User: What is the starting design, and how does it sit on its target?

Advisor: It is a 63-residue minibinder against a bacterial type II secretion system protein E domain-containing protein, possibly just one domain of it.

Target: MDIDEFVALSVKHNASDLHLCTGQRPMLRIDGELRGVAEAESVAPAQMATWCEALLTQEQRQQLQQNGQLDLALALAGGIRLRANFFLQNGGLSVALRRIASACPTLAELGTPEIVPAL

Starting design: SPALEALLDELGGKLREAVRDLRRARSPDERAEFAKHHAIMIGGVLNRIEIQAEKDAEAARAQ

The binder uses two helices and the loop between them. On the first helix, Glu17 and Asp21 form salt bridges with target Arg29, and Arg24 forms one with target Glu33. The second helix lies across target His19, Cys21, Met27, Leu34 and Phe87, and reaches target Asn67 at its far end. All structures and binding outcomes here are computed by a model, not measured.

User: How would you classify the effect of binder Asp21→Trp on affinity: enhancing, neutral or detrimental?

Advisor: Strongly detrimental, by prediction. Asp21 on the first helix pairs with target Arg29 and rests against target Leu34, whereas the mutant cannot be placed on the target with confidence. Tryptophan removes the negative charge and adds considerable bulk, and either could be responsible.

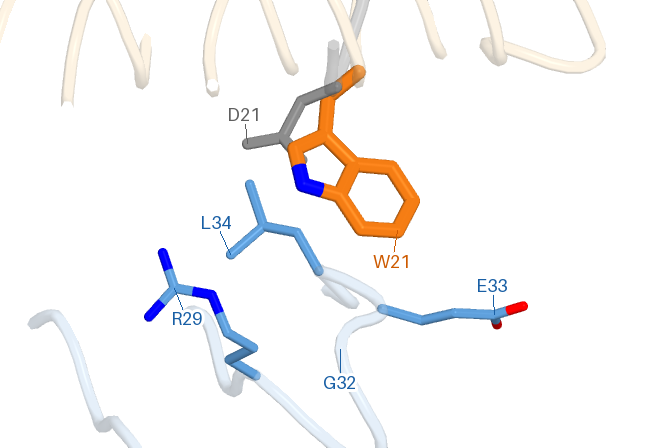
Binder Asp21→Trp near target Arg29 and Leu34, with the old side chain gray, the new one orange and target residues blue. In every panel, a dashed line is a polar contact in that particular model; some don't hold up in repeat predictions, and the text doesn't count them.

User: Would the Arg26→Lys mutant outcompete the running best for the target?

Advisor: Plausibly not; they are predicted to be evenly matched. Arg26, in the binder's loop, lies against target Arg35, while lysine makes no lasting contact. Contact between two positive side chains may offer little to lose.

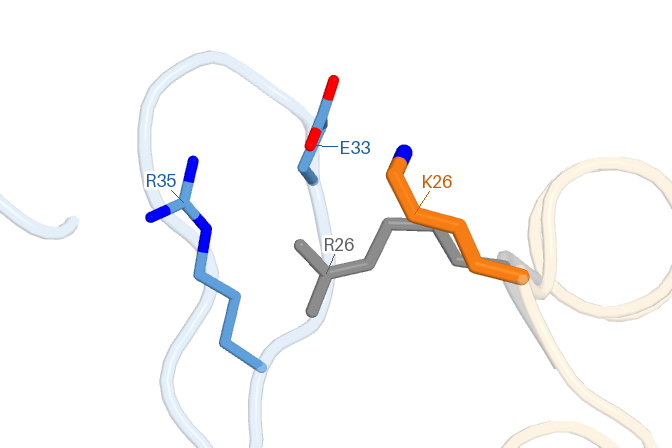
Binder Arg26→Lys with target Glu33 and Arg35.

User: Is His38→Phe, on the second helix, worth pursuing?

Advisor: Not for binding, which is predicted to stay about the same. The histidine only grazes target Arg29 and Leu34. Phenylalanine settles against that leucine, but the added hydrophobic contact apparently counts for little.

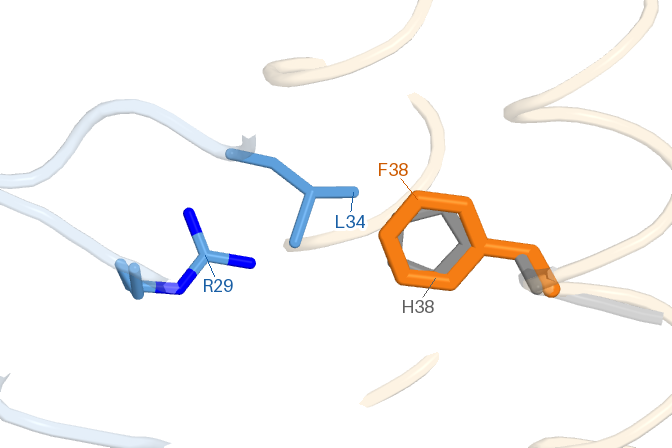
Binder His38→Phe with target Arg29 and Leu34.

User: If Glu17→Ser and His37→Glu were the only differences from the running best, would binding remain the same?

Advisor: No, it is predicted to fall sharply. Binder Glu17 pairs with target Arg29, while binder His37 hydrogen-bonds to target His19 and Gln24 and touches Met27 and Leu34. The mutant has no reliable modelled placement. Losing a salt bridge and putting a charge in a partly hydrophobic site could each hurt, and their effects cannot be separated here.

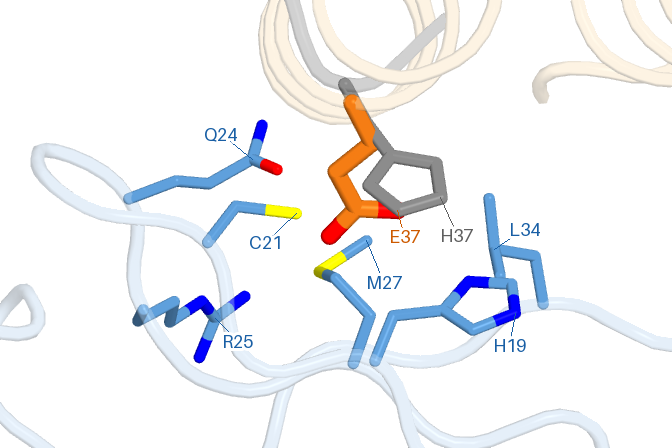
Binder His37→Glu, laid onto the earlier design's pose, with target His19, Gln24, Met27 and Leu34.

User: Are Arg24→Lys and Lys36→Tyr together enhancing, neutral or detrimental?

Advisor: Neutral, in the predictions. Lysine at binder position 24 keeps the salt bridge to target Glu33. Tyr36 trades a hydrogen bond to the backbone of target Gly23 for contact with target Gln24, and binder Ile51 slips away from target Asn67. The preserved charge pair may help explain the tolerance.

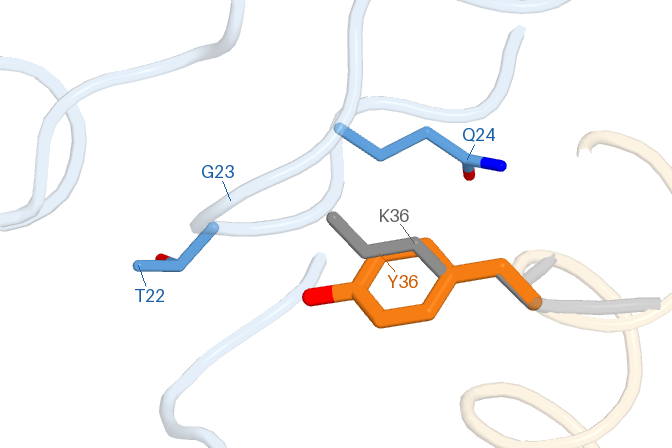
Binder Lys36→Tyr with target Gly23 and Gln24.

User: Would His37→Phe beat the running best in a competition for the target?

Advisor: Yes, the model suggests it would. In the middle of the second helix, phenylalanine gives up histidine's hydrogen bonds to target His19 and Gln24. It keeps contact with target His19, Met27 and Leu34 and adds Cys21. A nonpolar ring probably suits these sulfur-containing and aliphatic neighbors well enough to outweigh the lost bonds. This mutant becomes the running best.

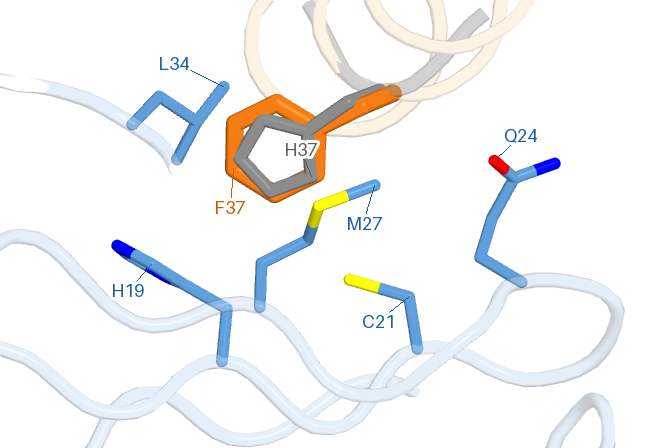
Binder His37→Phe with target His19, Cys21, Gln24, Met27 and Leu34.

User: Is there a case for pursuing Ile51→Asn?

Advisor: Not for binding; the prediction is essentially unchanged. In the running best, Ile51 only skims target Gln66, Asn67 and Gly68, and asparagine likewise just brushes Asn67. Binder Ile40 also loses contact with target Gln89. Position 51 seems too peripheral for this substitution to matter.

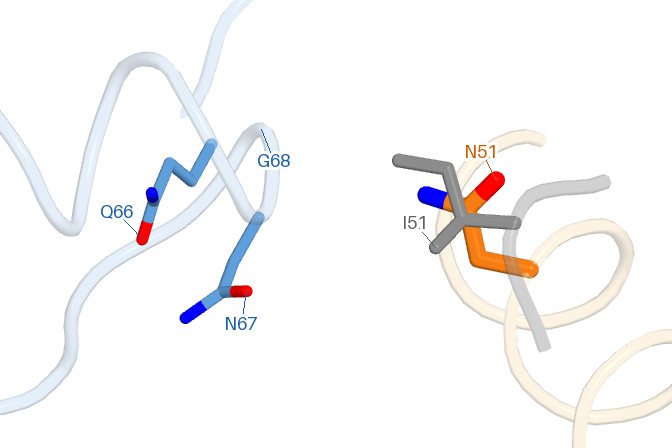
Binder Ile51→Asn with target Gln66, Asn67 and Gly68.

User: With only Ile40→Thr and Lys55→Arg changed, would binding stay the same?

Advisor: No, it is predicted to increase. Threonine keeps isoleucine's contacts with target Cys21, Phe87 and Gln89, and now hydrogen-bonds to target Gln24. At the helix's far end, Lys55 hardly reaches target Asn67, whereas arginine hydrogen-bonds to it and to the backbone of target Gln66.

Binder Lys36 and the backbone of Phe37 also gain contacts with target Gln24, while binder Glu33 leaves target Met27. Both substitutions add plausible polar anchors, so neither gets sole credit. Both are carried into the new running best.

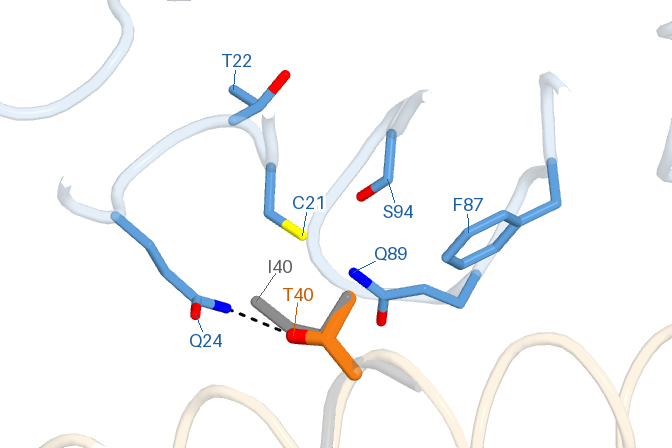
Binder Ile40→Thr with target Cys21, Gln24, Phe87 and Gln89.

User: How would you classify Arg26→Glu combined with Phe37→Met?

Advisor: Detrimental to predicted affinity. Glu26 forms no stable contact, despite a charge opposite to that of target Arg35. Met37 retains most of phenylalanine's contacts but misses target Cys21. A flexible chain may fill this site less well than a ring, though the loop substitution could also contribute.

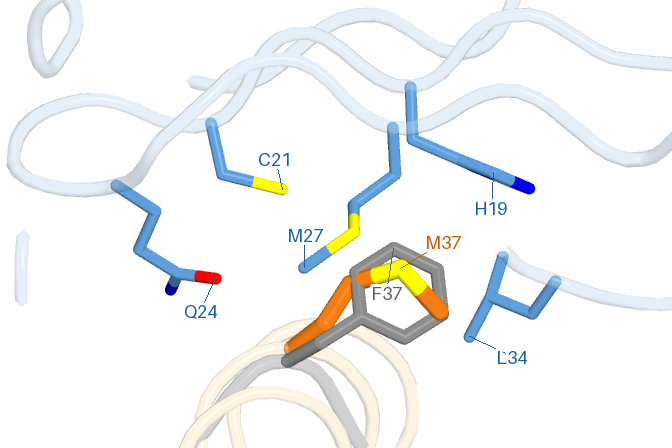
Binder Phe37→Met with target His19, Cys21, Met27 and Leu34.

User: Would a mutant with Arg26→Leu and Phe37→His outcompete the running best?

Advisor: No, it would be expected to lose. Leu26 leaves target Arg35. His37 regains its hydrogen bonds to target His19 and Gln24 but lacks the Cys21 contact, and binder Glu17, Asn47 and Arg48 each lose an interaction. This fits the earlier preference for phenylalanine, without isolating it.

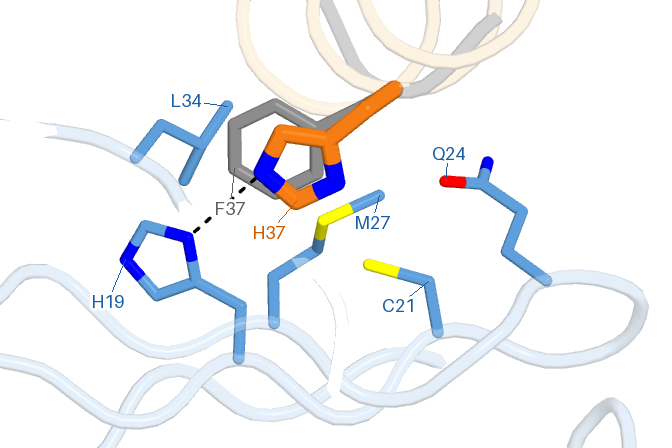
Binder Phe37→His with target His19, Cys21, Gln24, Met27 and Leu34.

User: Is Thr40→Phe worth pursuing for binding?

Advisor: No, it is predicted to bind worse. The ring keeps threonine's contacts with target Cys21, Phe87 and Gln89 and extends to the stretch from Gly91 to Ser94. However, the hydrogen bond to target Gln24 disappears, and binder Met41 loses target His19. The bulk may disturb how the helix sits, so touching more of the target need not help.

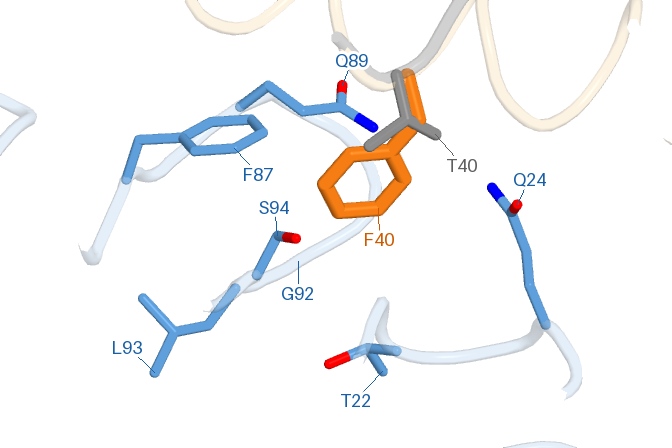
Binder Thr40→Phe with target Gln24, Phe87, Gln89 and Ser94.

User: If Gly43→Asn were the only difference, would binding remain the same?

Advisor: Yes, about the same in the model. Glycine scarcely meets target Gln89, while asparagine rests against Gln89 and Asn90 and hydrogen-bonds to the latter's backbone. Meanwhile, binder Phe37 loses its backbone bond to target Gln24, and binder Thr40 loses target Phe87. The gains and losses may cancel.

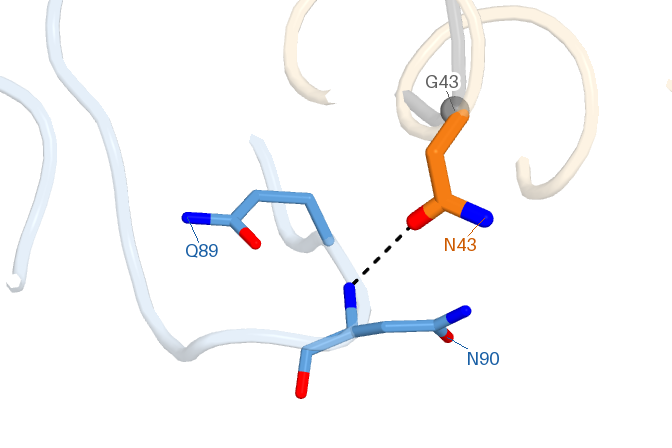
Binder Gly43→Asn with target Gln89 and Asn90.

User: Do Arg24→Tyr and Arg26→Trp enhance affinity, leave it alone or harm it?

Advisor: They are predicted to harm it. Neither aromatic side chain holds a contact, so the salt bridge to target Glu33 and the contact with target Arg35 both go. The salt bridge is the likelier loss, since Lys26 also left Arg35 without a predicted penalty, but tryptophan's bulk may matter too.

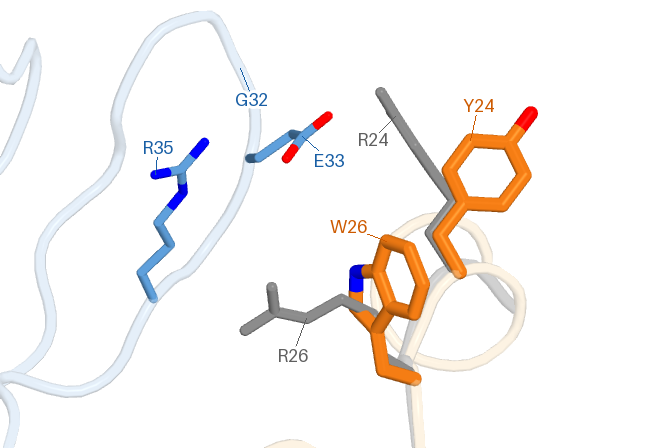
Binder Arg26→Trp and Arg24→Tyr with target Glu33 and Arg35.

User: Would Asp21→Gln win out over the running best?

Advisor: No, the model expects it to lose. Glutamine still touches target Leu34 and hydrogen-bonds to the backbone of target Gly32, as binder Arg20 now does. But the salt bridge to target Arg29 is gone, and binder Glu17 no longer nestles against that arginine. With the tryptophan result, this suggests that negative charge matters at position 21.

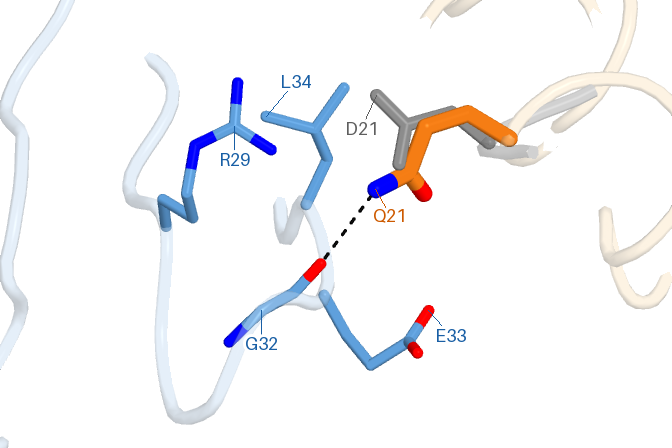
Binder Asp21→Gln with target Arg29, Gly32 and Leu34.

User: Is the mutant with Asp21→Val and Arg24→Thr worth following up?

Advisor: No, its predicted binding is weaker. These short, uncharged side chains make no persistent contact, removing salt bridges to target Arg29 and Glu33. Binder Glu17, Phe37 and Met41 also lose contacts, which suggests that the charge pairs help seat both helices.

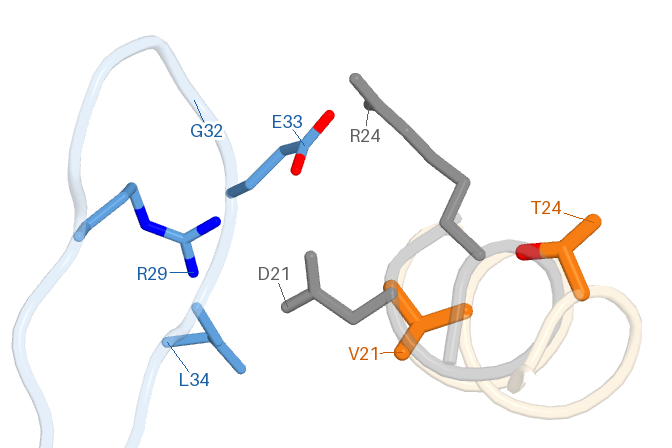
Binder Asp21→Val and Arg24→Thr with target Arg29, Glu33 and Leu34.

User: Would binding stay the same with just Glu33→Met and Arg55→His in the binder?

Advisor: No, it is predicted to decrease. Methionine replaces a salt bridge to target Arg25 with nonpolar contact against target Arg25, Met27 and Gly36. The shorter histidine loses arginine's hydrogen bonds to target Gln66 and Asn67, and binder Arg48 leaves target Gly68. Both ends of the second helix lose a polar anchor, and either could explain the decline.

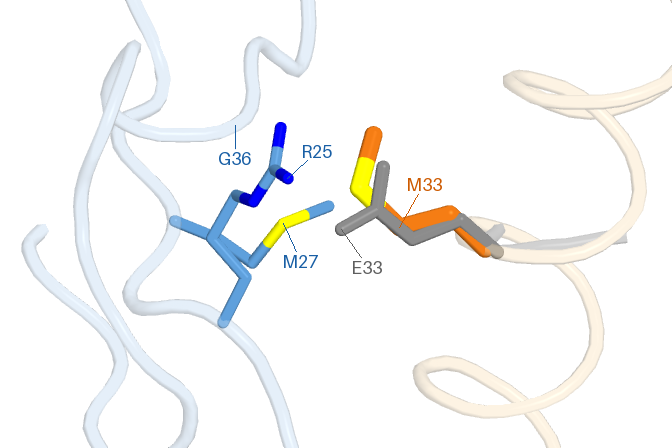
Binder Glu33→Met with target Arg25, Met27 and Gly36.

User: Are Phe37→His and Arg55→Lys together enhancing, neutral or detrimental?

Advisor: Detrimental, as computed. His37 hydrogen-bonds to target His19 and Gln24 but loses target Cys21 and Leu34. Lys55 keeps the positive charge yet only brushes target Asn67, without arginine's hydrogen bonds. Histidine has already fared worse than phenylalanine at position 37, so lysine's share is uncertain.

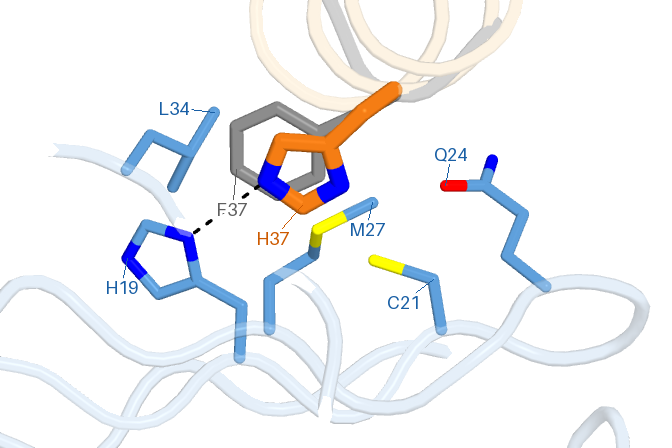
Binder Phe37→His with target His19, Cys21, Gln24, Met27 and Leu34.

User: Would Asp21→Lys with Arg24→Val outcompete the running best?

Advisor: No, it is predicted to lose. Lys21 hydrogen-bonds to the backbone of target Gly32 but puts a positive charge beside target Arg29, where aspartate made a salt bridge. Val24 gives up the pairing with target Glu33, and binder Phe37 loses target Cys21. Both substitutions plausibly spoil the match of charges.

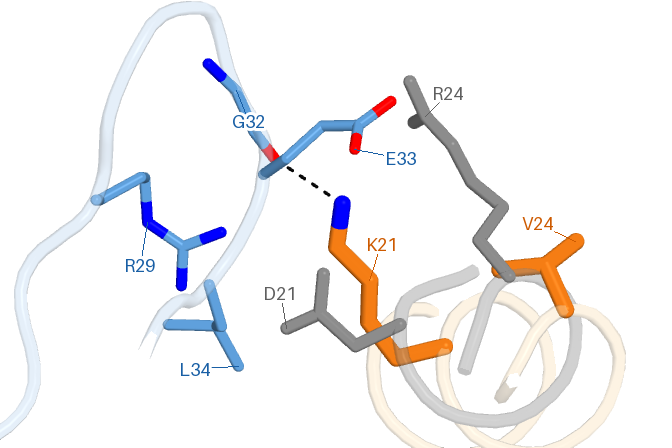
Binder Asp21→Lys and Arg24→Val with target Arg29, Gly32 and Glu33.

User: Is Arg26→Ala worth pursuing?

Advisor: Not for binding, which the model leaves about level. Alanine drops the contact with target Arg35 and makes no other. As with lysine, this suggests the loop arginine is dispensable, and that the weaker double mutants involving it may owe more to their other substitution.

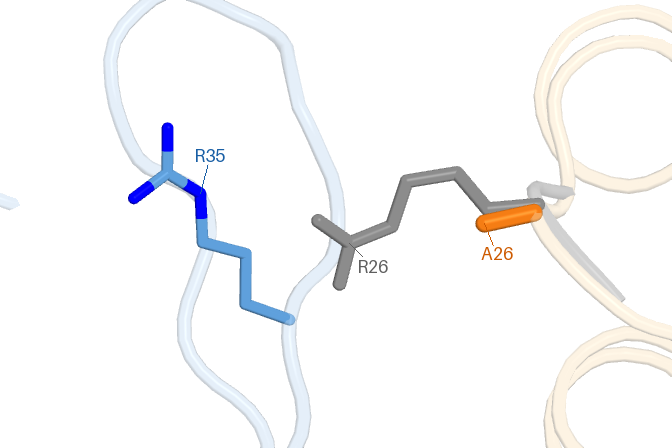
Binder Arg26→Ala with target Arg35.

User: Which design comes out best overall?

Advisor: The one carrying His37→Phe, Ile40→Thr and Lys55→Arg. It is predicted to bind far better than the starting design, with a confidently modelled interface.

Final design: SPALEALLDELGGKLREAVRDLRRARSPDERAEFAKFHATMIGGVLNRIEIQAERDAEAARAQ

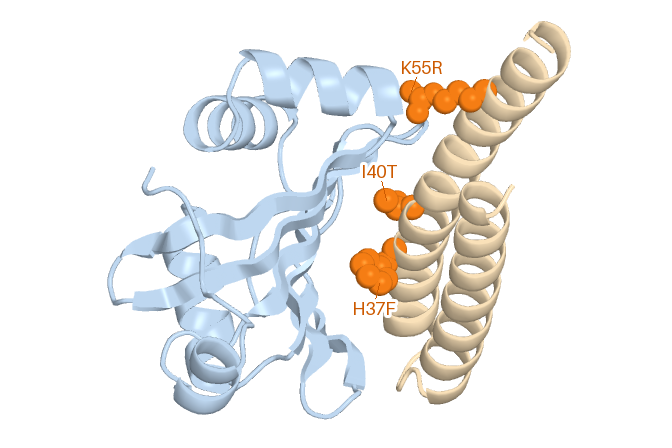
The whole final complex, with the target pale blue, the binder pale orange and side chains that differ from the start as orange spheres.

User: What does this target want from a binder?

Advisor: The predictions favor a hydrophobic center held between polar anchors. At binder position 37, they favor phenylalanine against target His19, Cys21, Met27 and Leu34, with binder Phe34 and Met41 making nonpolar contacts alongside. They also favor, as a pair, a small hydrogen-bonding threonine at 40 near target Gln24 and a long arginine at 55 reaching target Gln66 and Asn67.

Around that center, the favored design matches the target's charges. The clearest case is binder Asp21 facing target Arg29. Evidence from double mutants also supports keeping an acid at 17 for the same arginine, a positive side chain at 24 for target Glu33, and an acid at 33 for target Arg25. Positions 26, 38, 43 and 51 tolerate the single substitutions tried without a predicted gain.

The predictions argue against removing or reversing the charge at 21, putting a bulky ring at 40, or trading the nonpolar ring at 37 for a polar side chain.